# A helical minibinder against a CheY-like receiver domain

An exposed hydrophobic surface with charged edges poses an awkward problem: a binder has to displace water from it without leaving nearby polar groups unsatisfied. This site, on a CheY or CheY-like receiver domain from Flavobacterium, is such a surface, formed mainly by a helix and a neighboring loop.

Target sequence: MPQKKIYIIDDDPIYKLVTKKLIEKTNLFSHTKEFSNGSEAFEYFESTKDIPEVILLDLEMPEMDGWEFLTEFCSLEKRLHKESTIYIASSSIAIEDKEKAKKYKCVKAFLSKPINLEKLESIAGED

Starting minibinder, 65 residues: PSPEMRSMIESFAKEAKKLKRAGQLERARRSLMRIKNAPGPDPVTKDLLQAALVHLDRLLAEQAQ

All structures and binding outcomes described here came from computational prediction, and none was measured. Each step made one or more substitutions in the template, meaning the best design up to that point, and was compared with it. Residues belong to the binder unless marked as the target's.

## The first helix and the target's helical face

The first step, F12A, came out behind the starting design in the prediction. It cut an aromatic ring in the first helix down to a methyl group. Neither design could be placed reliably on the target, so no contacts explain the difference.

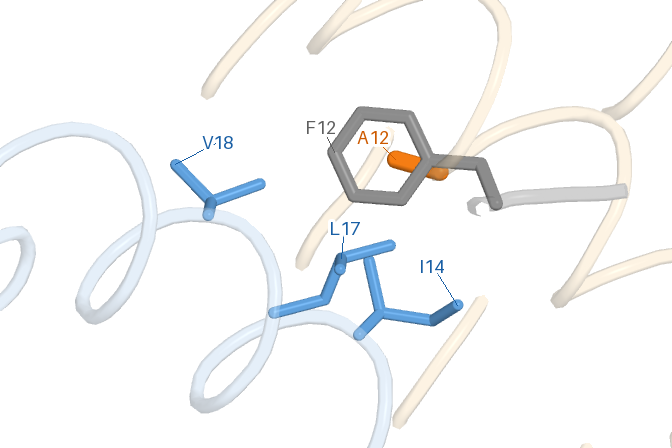
F12A beside target I14, L17 and V18, with the old side chain in gray, the new one in orange and target residues in blue. Each close-up shows one of several predicted models, with close polar atoms joined by dashes; a bond that most other predictions lack is treated as absent in the text.

F12N/E15Q/A52L also fell behind. It put neutral amides at two positions in the first helix and enlarged a side chain in the third. The binding mode remained uncertain, and the effects could not be separated.

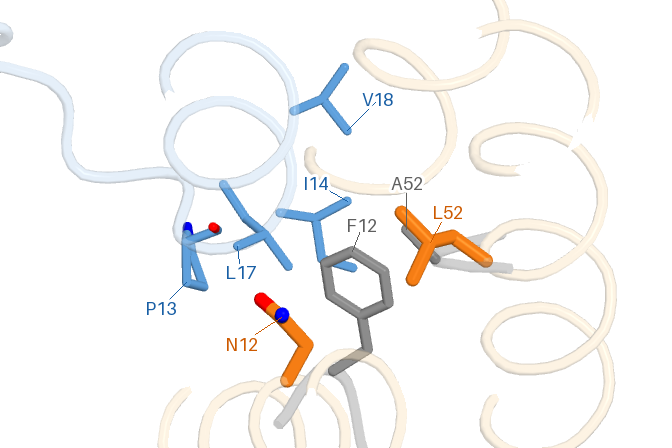
F12N and A52L near target P13, I14, L17 and V18, with the old binder laid onto the new pose.

With M8F, the prediction put the variant ahead, and it became the template. The binder now had a defined position, with F8 resting against target L17 and K21. A rigid ring probably covered the leucine and the lysine's hydrocarbon stem better than flexible methionine could.

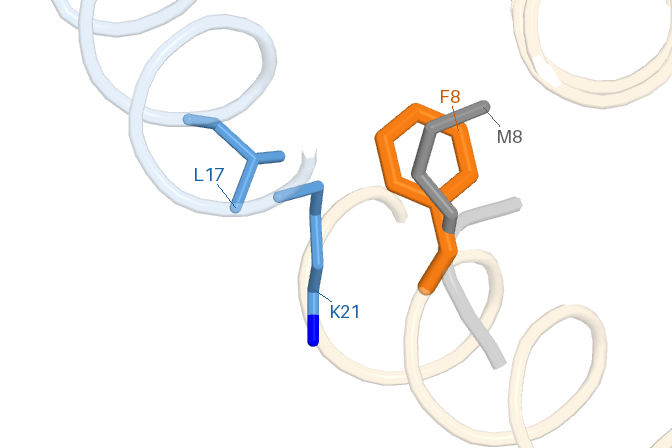
M8F with target L17 and K21.

E15N came out far behind. E15 had lain against target P13, and with asparagine the complex was no longer confidently modelled. The shorter side chain may have lost that reach, and asparagine is also a poorer helix former than glutamate.

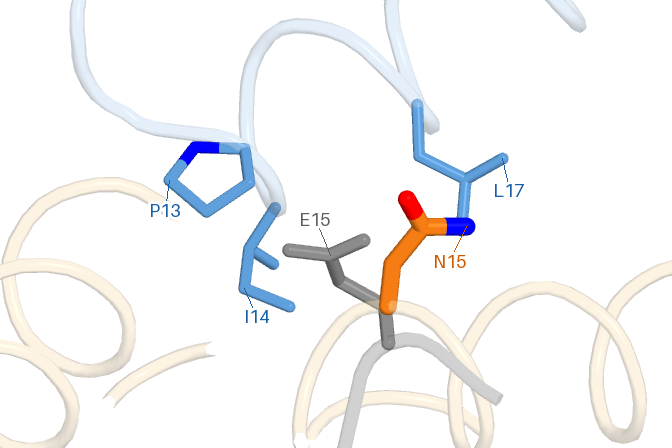
E15N with target P13, I14 and L17.

S7Q finished about level with the template and was not kept. Serine and glutamine both only grazed target K21. A backbone hydrogen bond appeared between E4 and that lysine, without evident benefit.

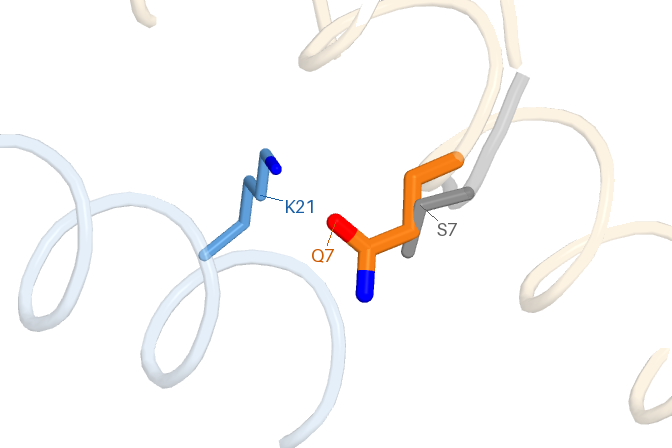
S7Q with target K21.

## The target's loop and adjoining helix

I35Q/G40S moved ahead in the prediction, and both substitutions were carried forward. In the second helix, Q35 kept isoleucine's contacts with target Y15 and P114 but gave up target V18. In the following loop, S40 brushed target N116, where glycine had made no lasting contact. Elsewhere, E4 gained a salt bridge to target K25, and D42 a hydrogen bond to the backbone of target L117. These polar pairings may explain the gain, though neither substitution was tested alone.

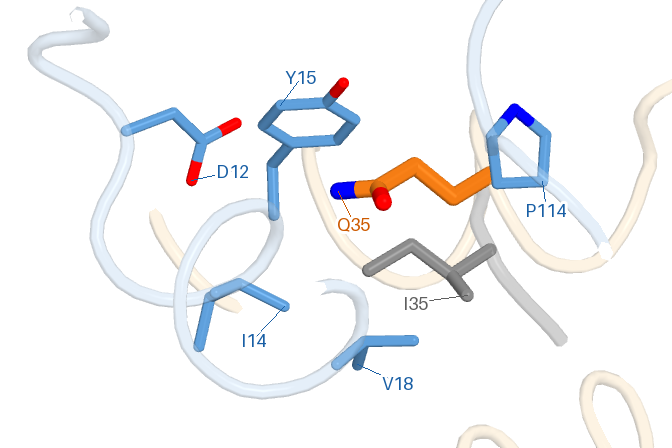
I35Q among target D12, I14, Y15, V18 and P114.

F8Y/V44Q/T45N dropped far behind. F8 had covered target L17, V18 and K21, while in the third helix V44 had met target K25 and L117, and T45 target L22 and P114. The variant had no dependable placement. Each substitution brought more polarity to a largely nonpolar contact, so the cost of shedding water is a plausible cause, but the blame cannot be divided.

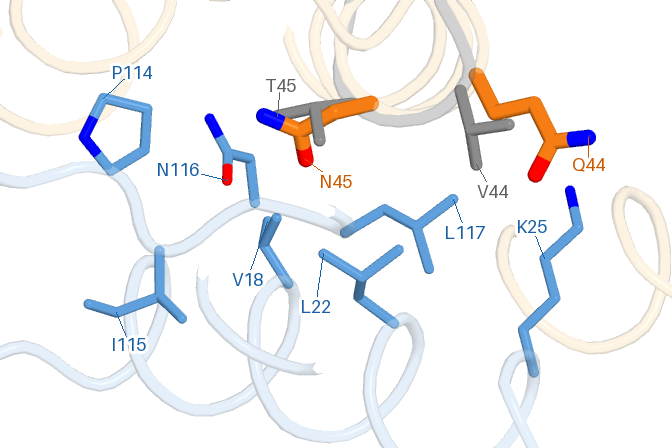
V44Q and T45N with target V18, L22, K25, P114, I115, N116 and L117.

## Around target I14 and L17

The step to F12V came out far ahead and supplied the next template. Phenylalanine had pressed against target I14 and L17, which valine only skimmed. Meanwhile T45 gained contact with target N116, and L49 with target V18. The bulky ring may have propped the binder away from the surface, so that a smaller hydrophobic group let the third helix settle. The earlier alanine result, although on a different template, suggests that trimming can go too far.

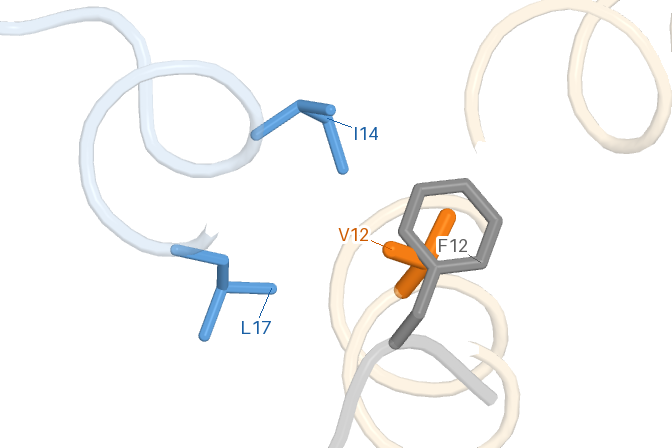
F12V with target I14 and L17.

L56V left the prediction essentially unchanged, and leucine stayed. Either residue at this third-helix position made only glancing contact with target I14, consistent with a place on the rim of the interface.

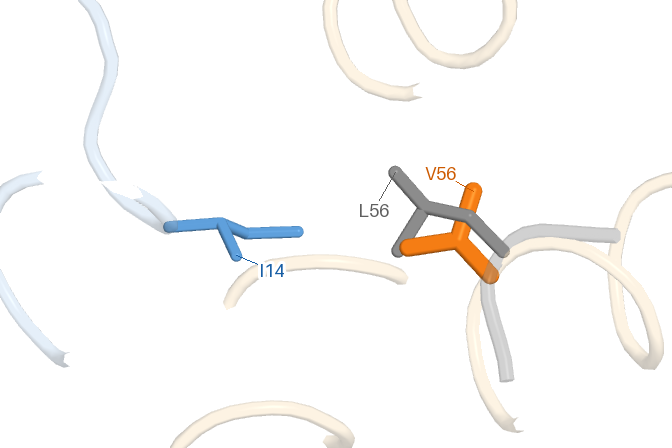
L56V with target I14.

F8G put the design far behind. Removing the side chain took away the cover over target L17, V18 and K21, and the binder lost its defined position. Glycine may also have loosened the helix, but together with the methionine comparison this points to the phenyl ring as an anchor.

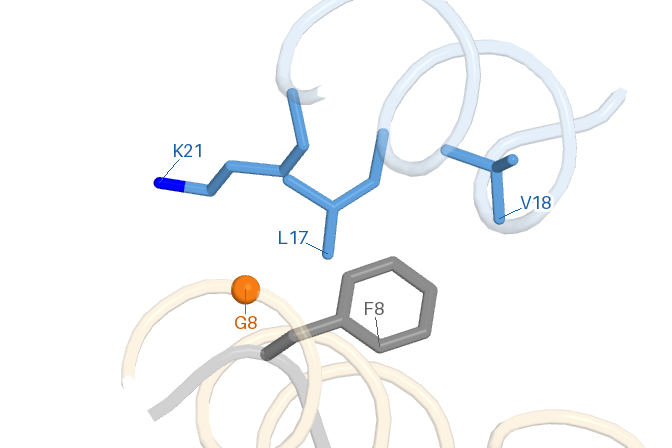
F8G with target L17, V18 and K21.

## The binder's loop and flanking helices

P41L came out roughly even and was not adopted. Proline's light touch on target N116 gave way to leucine lying against target P114. The added nonpolar contact brought no clear predicted advantage.

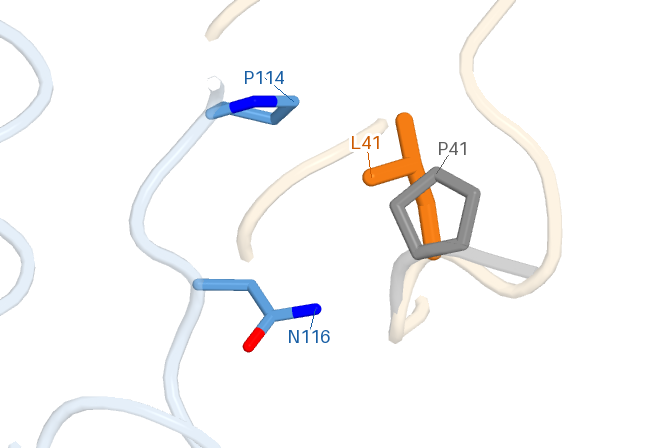
P41L with target P114 and N116.

One residue along, D42M landed far behind. Aspartate had both nestled against target L117 and hydrogen-bonded to its backbone. Methionine merely brushed target L22 and K25, and T45 lost its contact with target N116. An exposed backbone NH is well served by a carboxylate, and methionine's thioether was presumably a poor replacement.

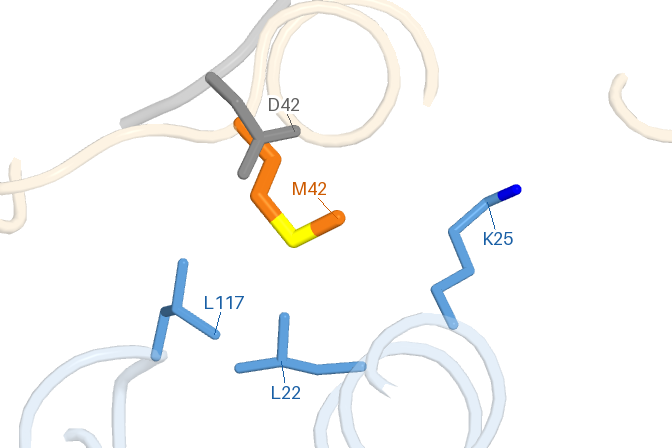
D42M with target L22, K25 and L117, with the old binder laid onto the new pose.

The prediction also placed D42K/L48W/L56V far behind. K42 contacted target L117 and E118, making a backbone hydrogen bond with the latter, but the bond to target L117 was gone. At position 48, tryptophan lay on target K21 and K25 where leucine had met target K21 and L22, and V56 made no steady contact.

The changes spread across the interface. R27 gained a hydrogen bond to the backbone of target D11, and A28 and S31 reached target I14. However, F8 lost target L17, Q35 lost target K113, and T45 lost target L22. This looks like a shifted binder whose new contacts failed to repay the old ones.

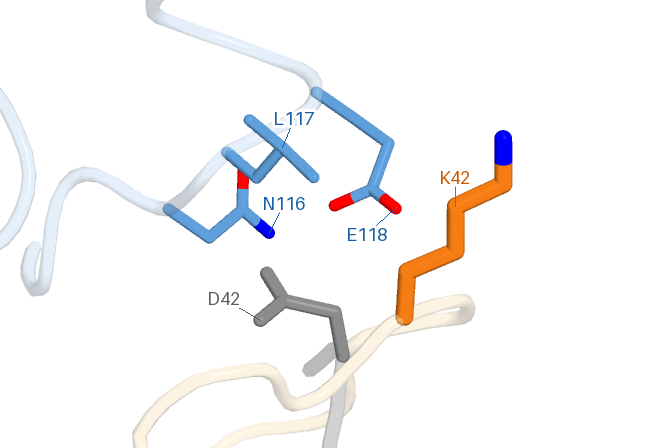
D42K with target N116, L117 and E118.

A16I/Q35M trailed the template. Position 16 still only grazed target I14, and methionine met the same target residues as glutamine: Y15, K113 and P114. E15 even gained contact with target I14, and R34 a hydrogen bond to target S91. The contacts do not account for this result.

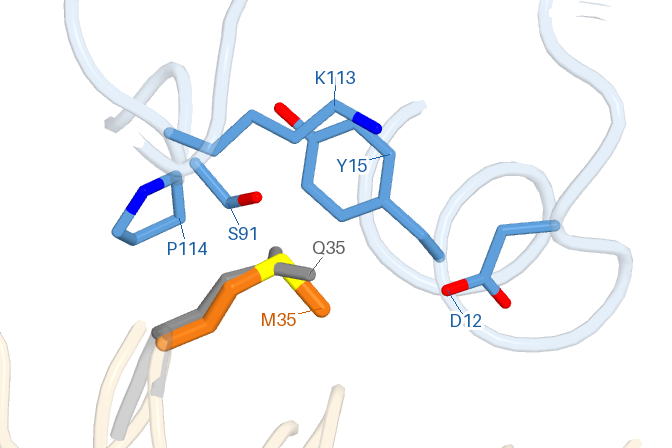
Q35M with target D12, Y15, S91, K113 and P114.

L19H/D42L/L49F came out far behind, with no reliable model of the complex. In the template, L19 had covered target P13 and I14, L49 had met target V18 and P114, and D42 had bonded to the backbone of target L117. Leucine's side chain cannot accept that bond, which fits the other replacements of D42, although the polar histidine or larger phenylalanine could have contributed.

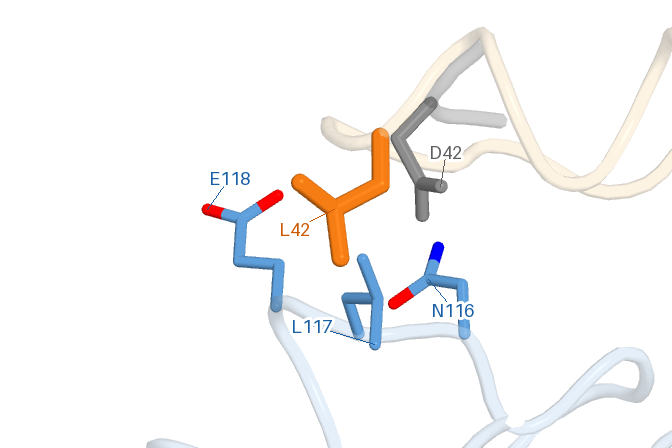
D42L with target N116, L117 and E118, with the variant laid onto the earlier design's pose.

## Along the target helix, from P13 to K25

V12S fell far behind in the prediction. Serine skimmed target I14 and L17 much as valine had, but L19 lost target I14 and S31 lost its hydrogen bond to target D12. Position 12 may therefore act by supporting its surroundings. A medium-sized nonpolar group would fit the whole series, with phenylalanine too large, alanine too small, and serine and perhaps asparagine too polar.

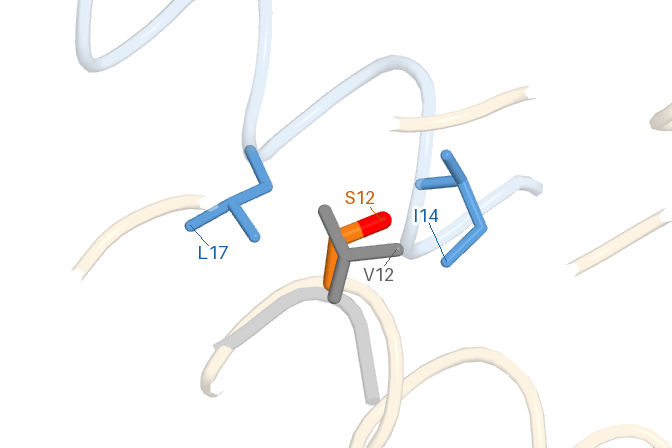
V12S with target I14 and L17.

With E15L/L48M, the design again ended up far behind. L15 added target I14 to glutamate's contacts with target P13 and L17, and M48 added target V18 to leucine's contacts with target K21 and L22. Elsewhere, the salt bridge from E4 to target K25 disappeared, as did the contact between Q35 and target K113. Those losses may have outweighed the wider hydrophobic coverage.

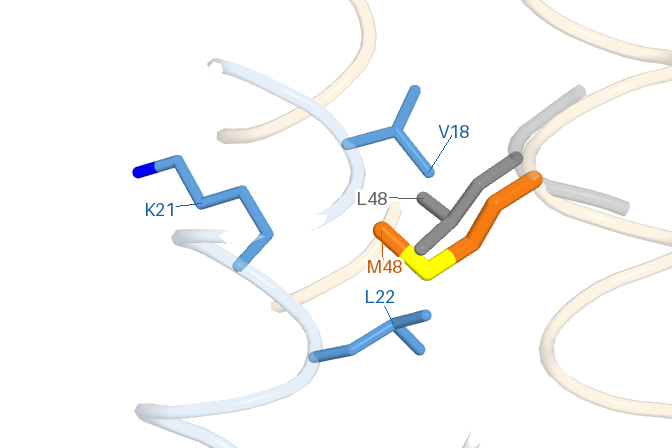
L48M with target V18, K21 and L22.

L32A/P41A/L48Y came out ahead and was kept. A32 gave up leucine's contact with target I14, A41 sat against target P114 where proline had brushed target N116, and Y48 extended to target V18 while retaining target K21 and L22. S7 gained a hydrogen bond to target K21, and S40 now bonded to the backbone of target S112 and P114. In exchange, E15 left target P13, L19 left target I14, and R27 lost a salt bridge to target D11. Removing proline may have freed the loop to pair with the target backbone, but no substitution can take the credit alone.

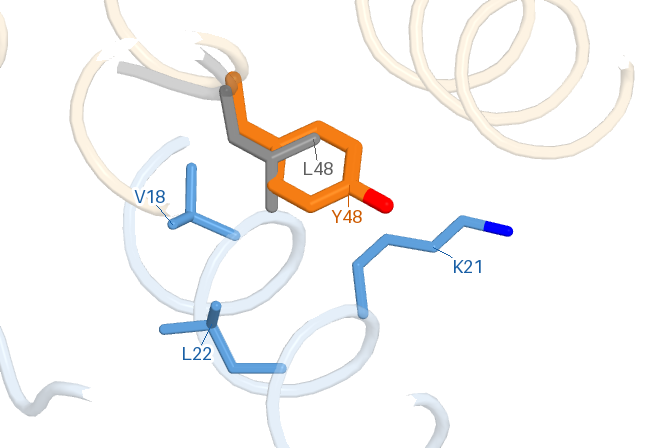
L48Y with target V18, K21 and L22.

## What this target wants from a binder

The best design overall carried M8F/F12V/L32A/I35Q/G40S/P41A/L48Y. It came out far ahead of the start in the prediction, with a confidently modelled interface.

Final sequence: PSPEMRSFIESVAKEAKKLKRAGQLERARRSAMRQKNAPSADPVTKDYLQAALVHLDRLLAEQAQ

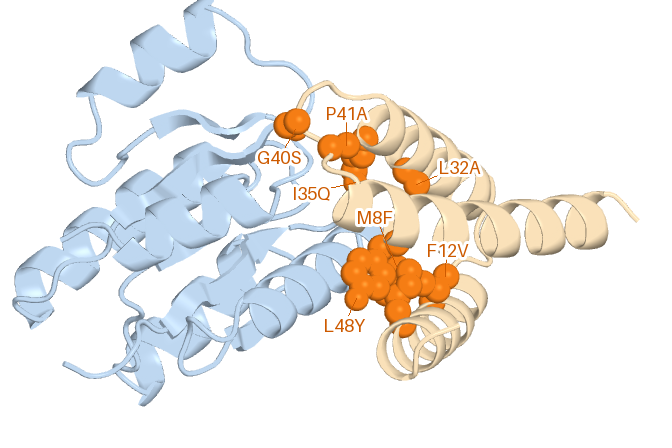
The final complex, with the target in pale blue, the binder in pale orange and side chains that differ from the start as orange spheres.

The predictions most clearly favor phenylalanine at position 8 over target L17, V18 and K21, a compact hydrophobic residue such as valine at 12, and aspartate at 42 to meet the backbone of target L117. Each preference was isolated by a single substitution.

On less direct evidence, they favor a third helix with small, branched V44 and T45 by target L22, P114 and L117, and larger Y48 and L49 over target V18. Q35 covers target Y15 and P114, and small S40 and A41 fit against the target loop. Polar partners line the edges: E4 for target K25, S7 for target K21, and S31 for target D12.

The predictions argue against removing the ring at 8, making 12 bulky, tiny or polar, shortening E15 to asparagine, or replacing D42. They also give little reason to add hydrophobic contact for its own sake, since variants that touched more of the target locally often came out level or behind.